Changing a minibinder against CutA1

The starting design is an 88-residue minibinder that rests two helices on its target, the CutA1 divalent ion tolerance protein from Pterygota. Every structure and outcome here is computed, and none is measured.

Target sequence: MGDKIPTPYESGSNSVVFVTTPTKDAARKLARCITEHKLAACVNIIPQIESIYVWEGKVNEDSEYLMMIKTRTERIDELSKYVSENHPYSVAEVISLPIENGNLPYLNWIRETVPEKPVPK

Starting design: GRLERMLRILKQALEKFEDAAKDFIDAKKAFKEAKKNVKNDGSDDNRDELREAAAEFEYSAERFKLNQEFVVDLLREIAEEIERRLNQ

Modelled complex:
């Protein structure tokens, strides 16, 4: 019954979430954990990014790793909490962009992989 | 430089590790108390509290382990950087 007609994609119901880490091992461990907890469908790890920013009046340049996370938008608050509590930085960078559109089989795969947030009363 | 940056990050990771350790100890105590409460009174409310305390204890153990691993990872990288400087 419900599995014969693919559900249309609602724009923004999935998101890409970006997280930076100081080491490859941190990125890998976080990626495995959030995937195992079904908070993310997929994590791409982009190595050797450069981060340039001003801090305490000086320009800083760091080598970091970028996690590109695909998940349900409704799970981002839980994902962000998990990452913040399990990250070497005091303030982890967790930001997201909604996925407007894409190929339906992939977008549905994200939905099938990441469970819905339980509805609170 | 690189070493100073890694030491700064290590200080942050150590604080996160200490917080995770404290939360683990607290969650373990809460789990033990919830078990005692169910033993004394098996009400639905006490059983619900036990399930929540067990879940929090399990999560806190994972968080403690992960934050410990981040500290170890950073210490390894710092040691390697010091070794490189001593060999040059």

Binder helix 1 runs along the target loop containing P88, Y89 and S90, and its R5 reaches target D62 on a strand. Binder helix 2 lies across the target helices bearing K29, C33, Y82 and E85. Each trial is compared with the running best, and all changes are to the binder.

Trial 1. Q: What does D73I do on helix 2? A: It is expected to enhance affinity and becomes the running best. The aspartate hydrogen-bonds to target T23 but sits near the like charge of target D25. Isoleucine gives up the bond and still packs against both. Relief of repulsion probably outweighs that loss, along with lost packing of binder E69 on target K29 and binder F70 on target L30.

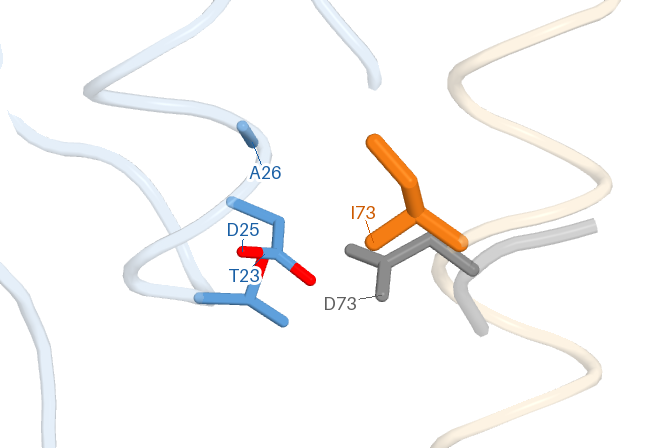
D73I beside target T23, D25 and A26, with the old side chain gray, the new one orange and target residues blue. Each close-up shows one of several predicted models, with close polar atoms joined by dashes; the description keeps to bonds found in a majority of the models.

Trial 2. Q: How does L66V, on helix 2, fare? A: It ranks about level and is not kept. Leucine touches target K29, C33 and N86, while the shorter valine reaches only C33 and N86. Binder Y59 trades contacts with target Y82 and N86 for a hydrogen bond to K81. The site seems to tolerate a smaller aliphatic group.

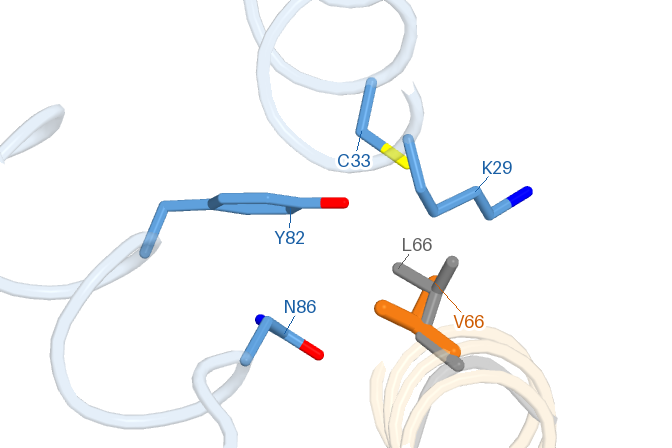
L66V with target K29, C33, Y82 and N86.

Trial 3. Q: What follows from F70W on helix 2? A: The design ranks far lower, with no reliable placement on the target. Phenylalanine nestles among target A26, K29, N86, H87 and P88, bridging a helix and a loop. Tryptophan's larger ring system may not fit between them.

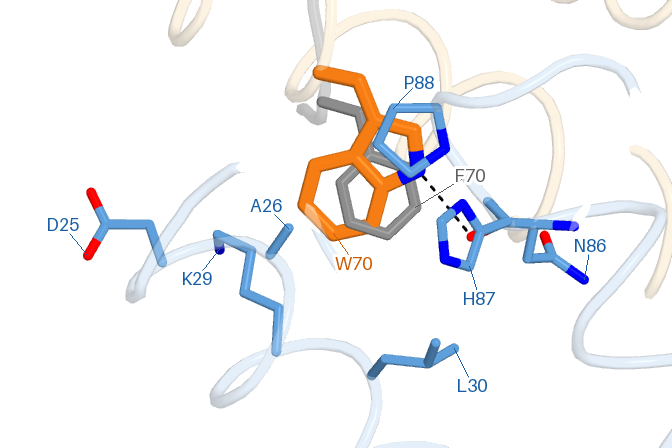
F70W among target A26, K29, L30, N86, H87 and P88.

Trial 4. Q: What about K16Q/F70I, on helices 1 and 2? A: The pair is expected to reduce affinity sharply, and its binding mode is uncertain. Lysine hydrogen-bonds to the backbone of target S84, H87 and Y89, where carbonyl oxygens would suit its positive tip. Glutamine is shorter and neutral, while isoleucine lacks F70's flat ring. Either could be responsible.

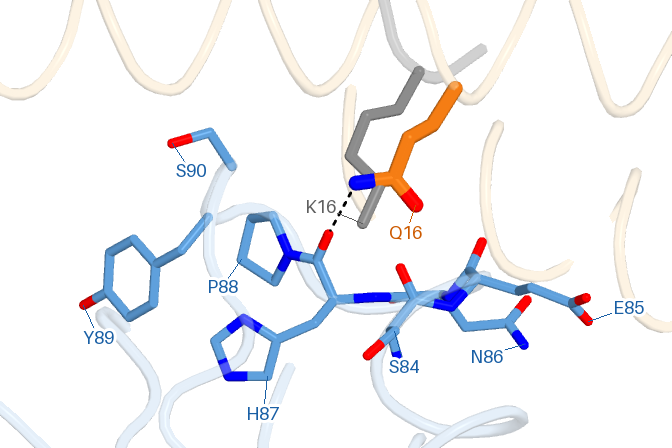
K16Q with target S84, H87, Y89 and their neighbours.

Trial 5. Q: How does K16W/L66R compare? A: It ranks much lower and finds no dependable pose. Tryptophan cannot reproduce lysine's bonding to the target backbone, and arginine brings positive charge to a position that packs on target K29. Both are plausible costs, but the trial cannot separate them.

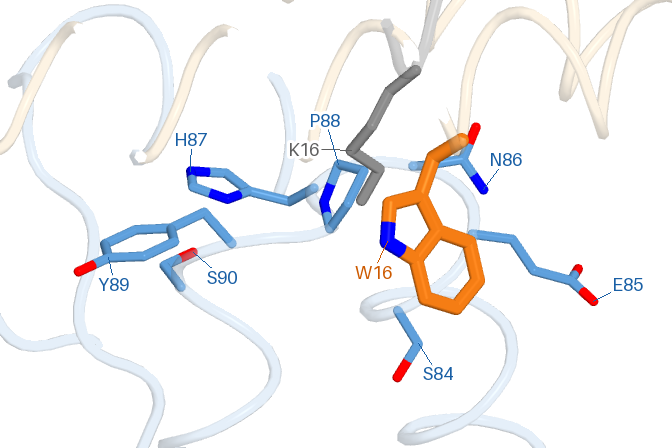
K16W with target S84, H87, Y89 and their neighbours.

Trial 6. Q: What happens with F70Y? A: A large reduction in affinity is expected, and the binder cannot be placed with confidence. Tyrosine adds only a hydroxyl to the ring lying between target A26 and P88. Together with F70W, this suggests a snug site with little room for extra bulk or polarity.

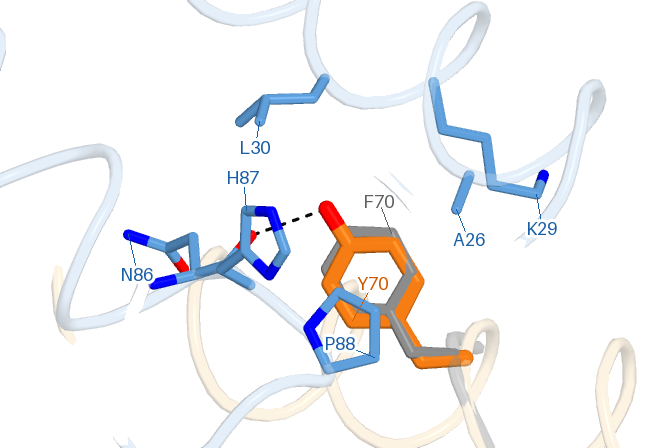
F70Y among target A26, K29, L30, N86, H87 and P88.

Trial 7. Q: What does E69D/L74I do on helix 2? A: It ranks higher, and both changes join the running best. The shorter aspartate keeps the salt bridge to target K29 and also packs against it. Position 74 goes from grazing target T23 and P88 to grazing P22 and T23. A closer fit at K29 may help, but neither change is tested alone.

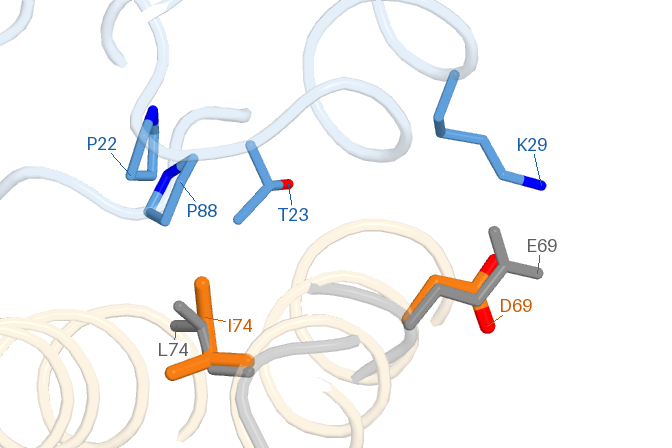
E69D/L74I with target P22, T23, K29 and P88.

Trial 8. Q: Where does K16Y/D69N rank? A: Far lower, without a trustworthy pose. Tyrosine replaces the amine that bonds to the target loop's backbone, and asparagine removes the charge that pairs with target K29. Every K16 replacement so far ranks poorly, though always alongside another change.

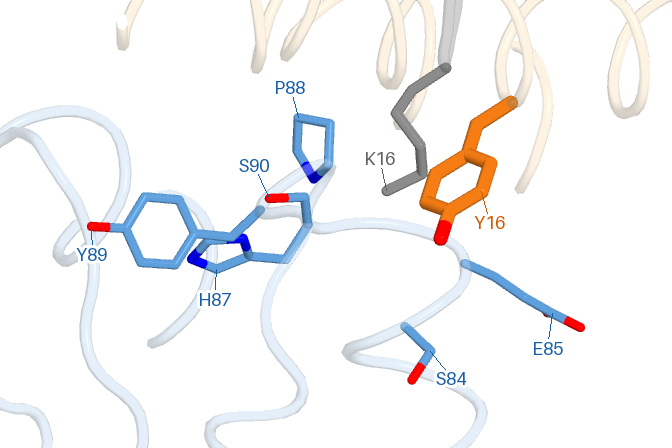
K16Y with target S84, E85, H87, P88, Y89 and S90.

Trial 9. Q: What comes of Q12F/I73L, on helices 1 and 2? A: These changes are expected to reduce affinity greatly, leaving the pose unresolved. Glutamine packs on target S90 and hydrogen-bonds to its side chain and backbone, bonds a phenyl ring cannot make. Leucine alters the branching against target D25. The lost bonds look the likelier cause, but that is an inference.

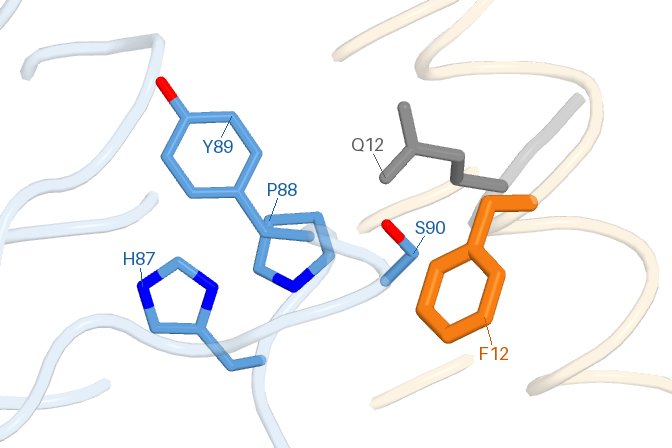
Q12F with target H87, P88, Y89 and S90.

Trial 10. Q: How does I9L/N67S, on helices 1 and 2, fare? A: It ranks far lower, and no clear docking emerges. Isoleucine fits against target P22 and Y89, while asparagine hydrogen-bonds to the backbone of target E85. Leucine may be the wrong shape, serine may be too short, or both.

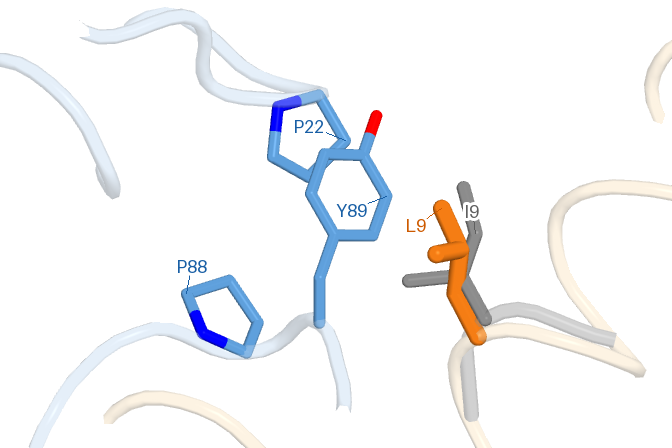
I9L with target P22, P88 and Y89.

Trial 11. Q: What is the effect of K28R on helix 1? A: Predicted affinity is essentially unchanged, so lysine stays. Neither side chain makes lasting contact with the target, and both are positive. Binder E77 no longer sits near the like charge of target D25, with no evident benefit.

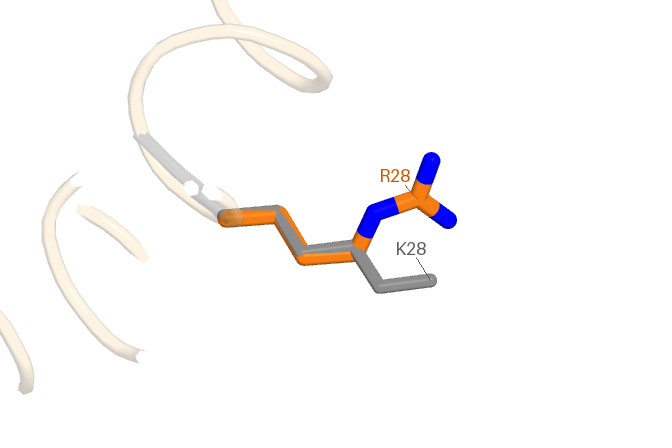
K28R, with no target residue close enough to draw.

Trial 12. Q: What does L66H do? A: It is expected to reduce affinity greatly. Histidine retains the packing on target K29, C33 and N86 and even adds a hydrogen bond to K29, so the contacts do not explain the drop. Since leucine and valine both serve, burying a polar ring here may be costly.

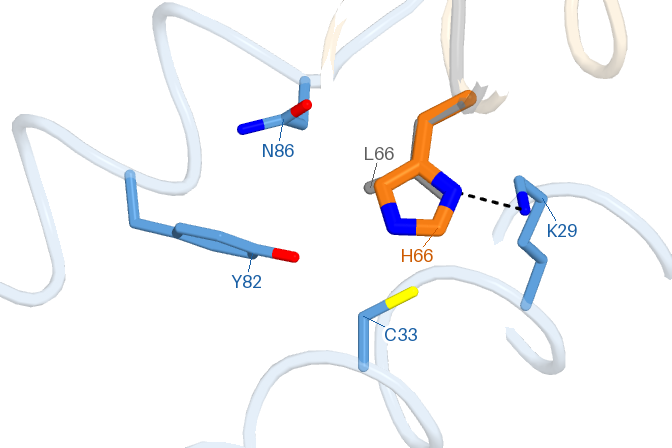
L66H with target K29, C33, Y82 and N86.

Trial 13. Q: What about R5I on helix 1? A: The design ranks much lower. Arginine forms a salt bridge with target D62 and a hydrogen bond to the backbone of target S63, whereas isoleucine merely packs on D62. Binder R2 takes over both interactions, apparently without compensating, and binder A13 loses its backbone hydrogen bond to target P88.

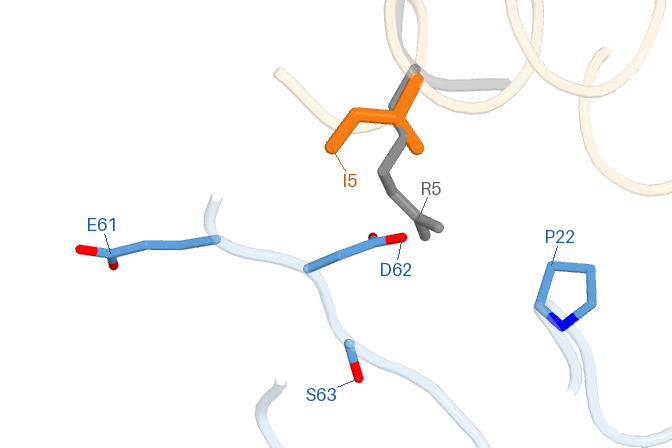
R5I with target P22, E61, D62 and S63.

Trial 14. Q: How does D23A, on helix 1, compare? A: It is expected to enhance affinity and is carried forward. Neither residue holds a contact with the target, so the cause looks indirect, perhaps alanine's stronger preference for helices. Elsewhere, binder K16 gains packing on target Y89, and binder R63 on target E85.

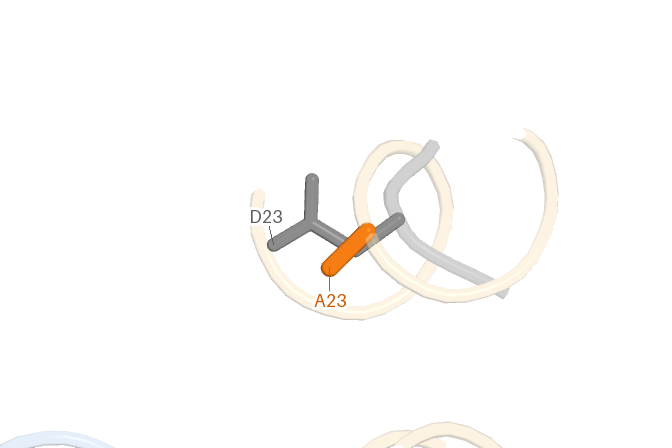
D23A, with no target residue close enough to draw.

Trial 15. Q: What follows from R63L on helix 2? A: It ranks far lower, with no convincing placement. Arginine lies against target E85. Leucine puts a branched, purely hydrophobic group beside that acid, which may suit this polar patch poorly.

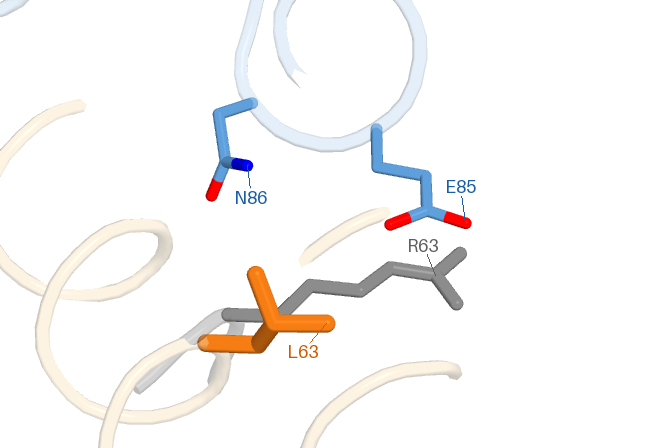
R63L with target E85 and N86.

Trial 16. Q: And Y59W/R63K, both on helix 2? A: A steep reduction in affinity is expected, and the pose is uncertain. Tyrosine packs on target Y82 and E85 and hydrogen-bonds to E85 and N86. Tryptophan is bulkier and lacks the hydroxyl, while lysine preserves arginine's charge beside E85. Y59W is the more natural suspect, though it is not isolated.

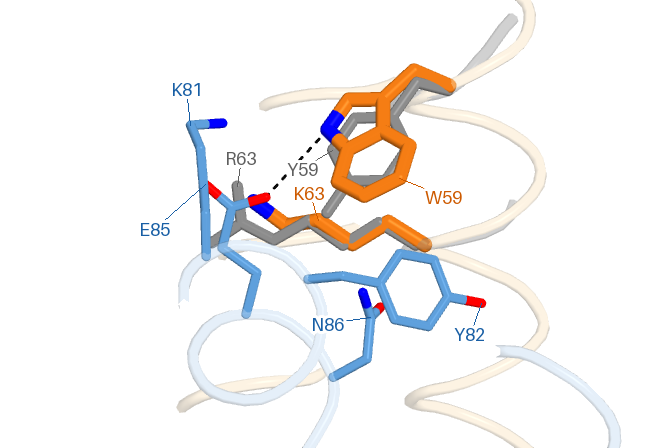
Y59W/R63K with target K81, Y82, E85 and N86.

Trial 17. Q: What does R63S do? A: It ranks about the same, and arginine is retained. Serine exchanges packing on target E85 for a hydrogen bond to target N86, while binder E62 loses its bond to target Y82. Set beside R63L, this suggests that polarity matters more here than length or charge.

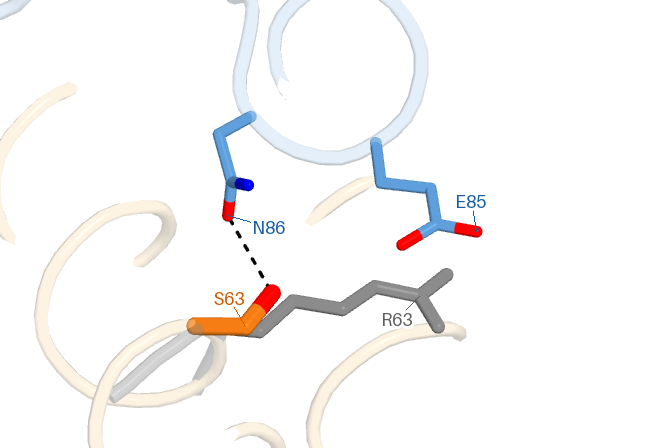
R63S with target E85 and N86.

Trial 18. Q: How does L66V/A79E, on helix 2, fare? A: It ranks higher and becomes the running best. Valine now keeps leucine's contacts with target K29, C33 and N86, and position 79 has no steady target contact before or after. Binder I73 gains packing on target A26, while binder K16 loses its packing on Y89. L66V alone is neutral in trial 2, hinting at a role for A79E, but the surrounding design differs and the credit remains unclear.

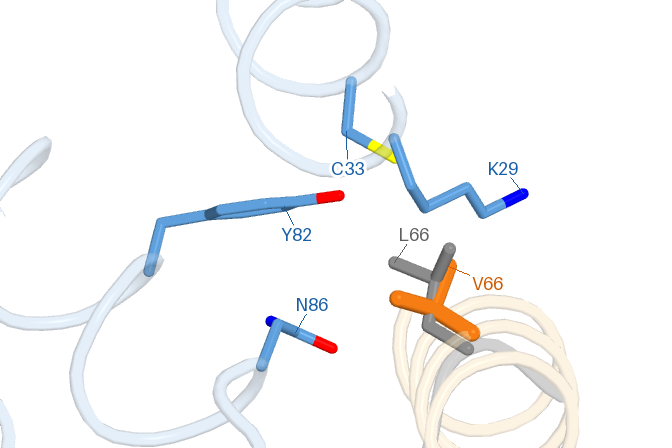
L66V with target K29, C33, Y82 and N86.

Trial 19. Q: What happens with R2E on helix 1? A: It is expected to reduce affinity greatly. Arginine only brushes target P22, and glutamate makes no lasting contact. Yet the binder shifts, its R5 losing the salt bridge to target D62 and its I73 losing packing on target K29. Negative charge may be unwelcome near the target's acidic D62.

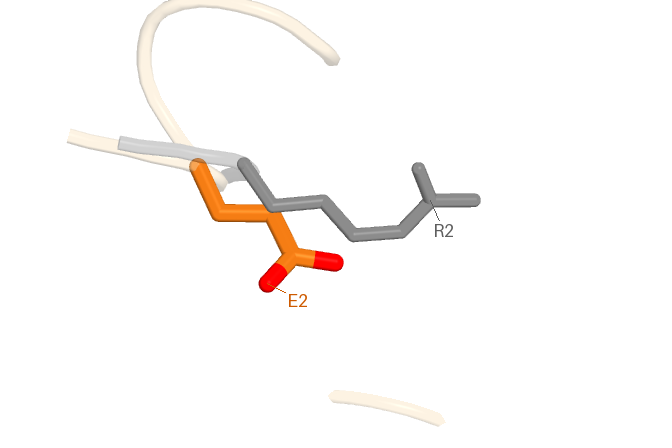
R2E with the old binder laid onto the new pose, and no target residue close enough to draw.

The overall best is the design from trial 18, carrying D23A/L66V/E69D/D73I/L74I/A79E. It ranks far higher than the start, and its interface is predicted with confidence.

Final design: GRLERMLRILKQALEKFEDAAKAFIDAKKAFKEAKKNVKNDGSDDNRDELREAAAEFEYSAERFKVNQDFVVIILREIEEEIERRLNQ

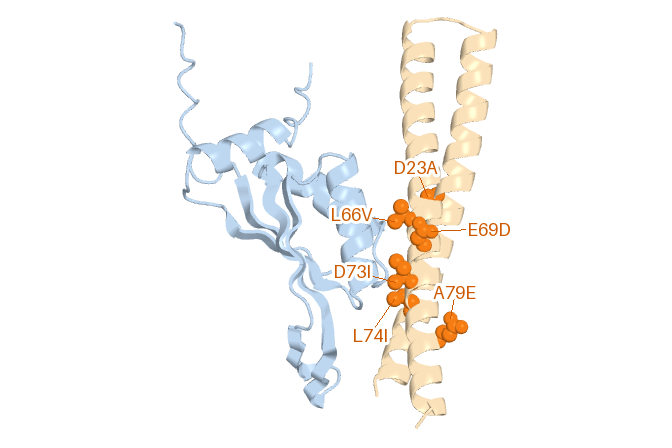
The final complex, with the target pale blue, the binder pale orange and side chains that differ from the start as orange spheres.

For this target, the predictions favor a nonpolar core on binder helix 2: phenylalanine at 70 between target A26 and P88, leucine or valine at 66 against C33, and isoleucine rather than an acid at 73 beside D25. Around it, they favor arginine at 5 for target D62, an acid at 69 for K29, and polar arginine or serine at 63 near E85 and N86.

The best design also keeps I9 against target P22 and Y89, with Q12, K16, Y59 and N67 hydrogen-bonding to the target stretch from S84 to S90. These seem worth preserving, though they are only tested in paired changes. Away from the interface, alanine is favored over aspartate at binder position 23. The predictions argue against larger rings at 70, histidine at 66, leucine at 63, isoleucine at 5 and glutamate at 2.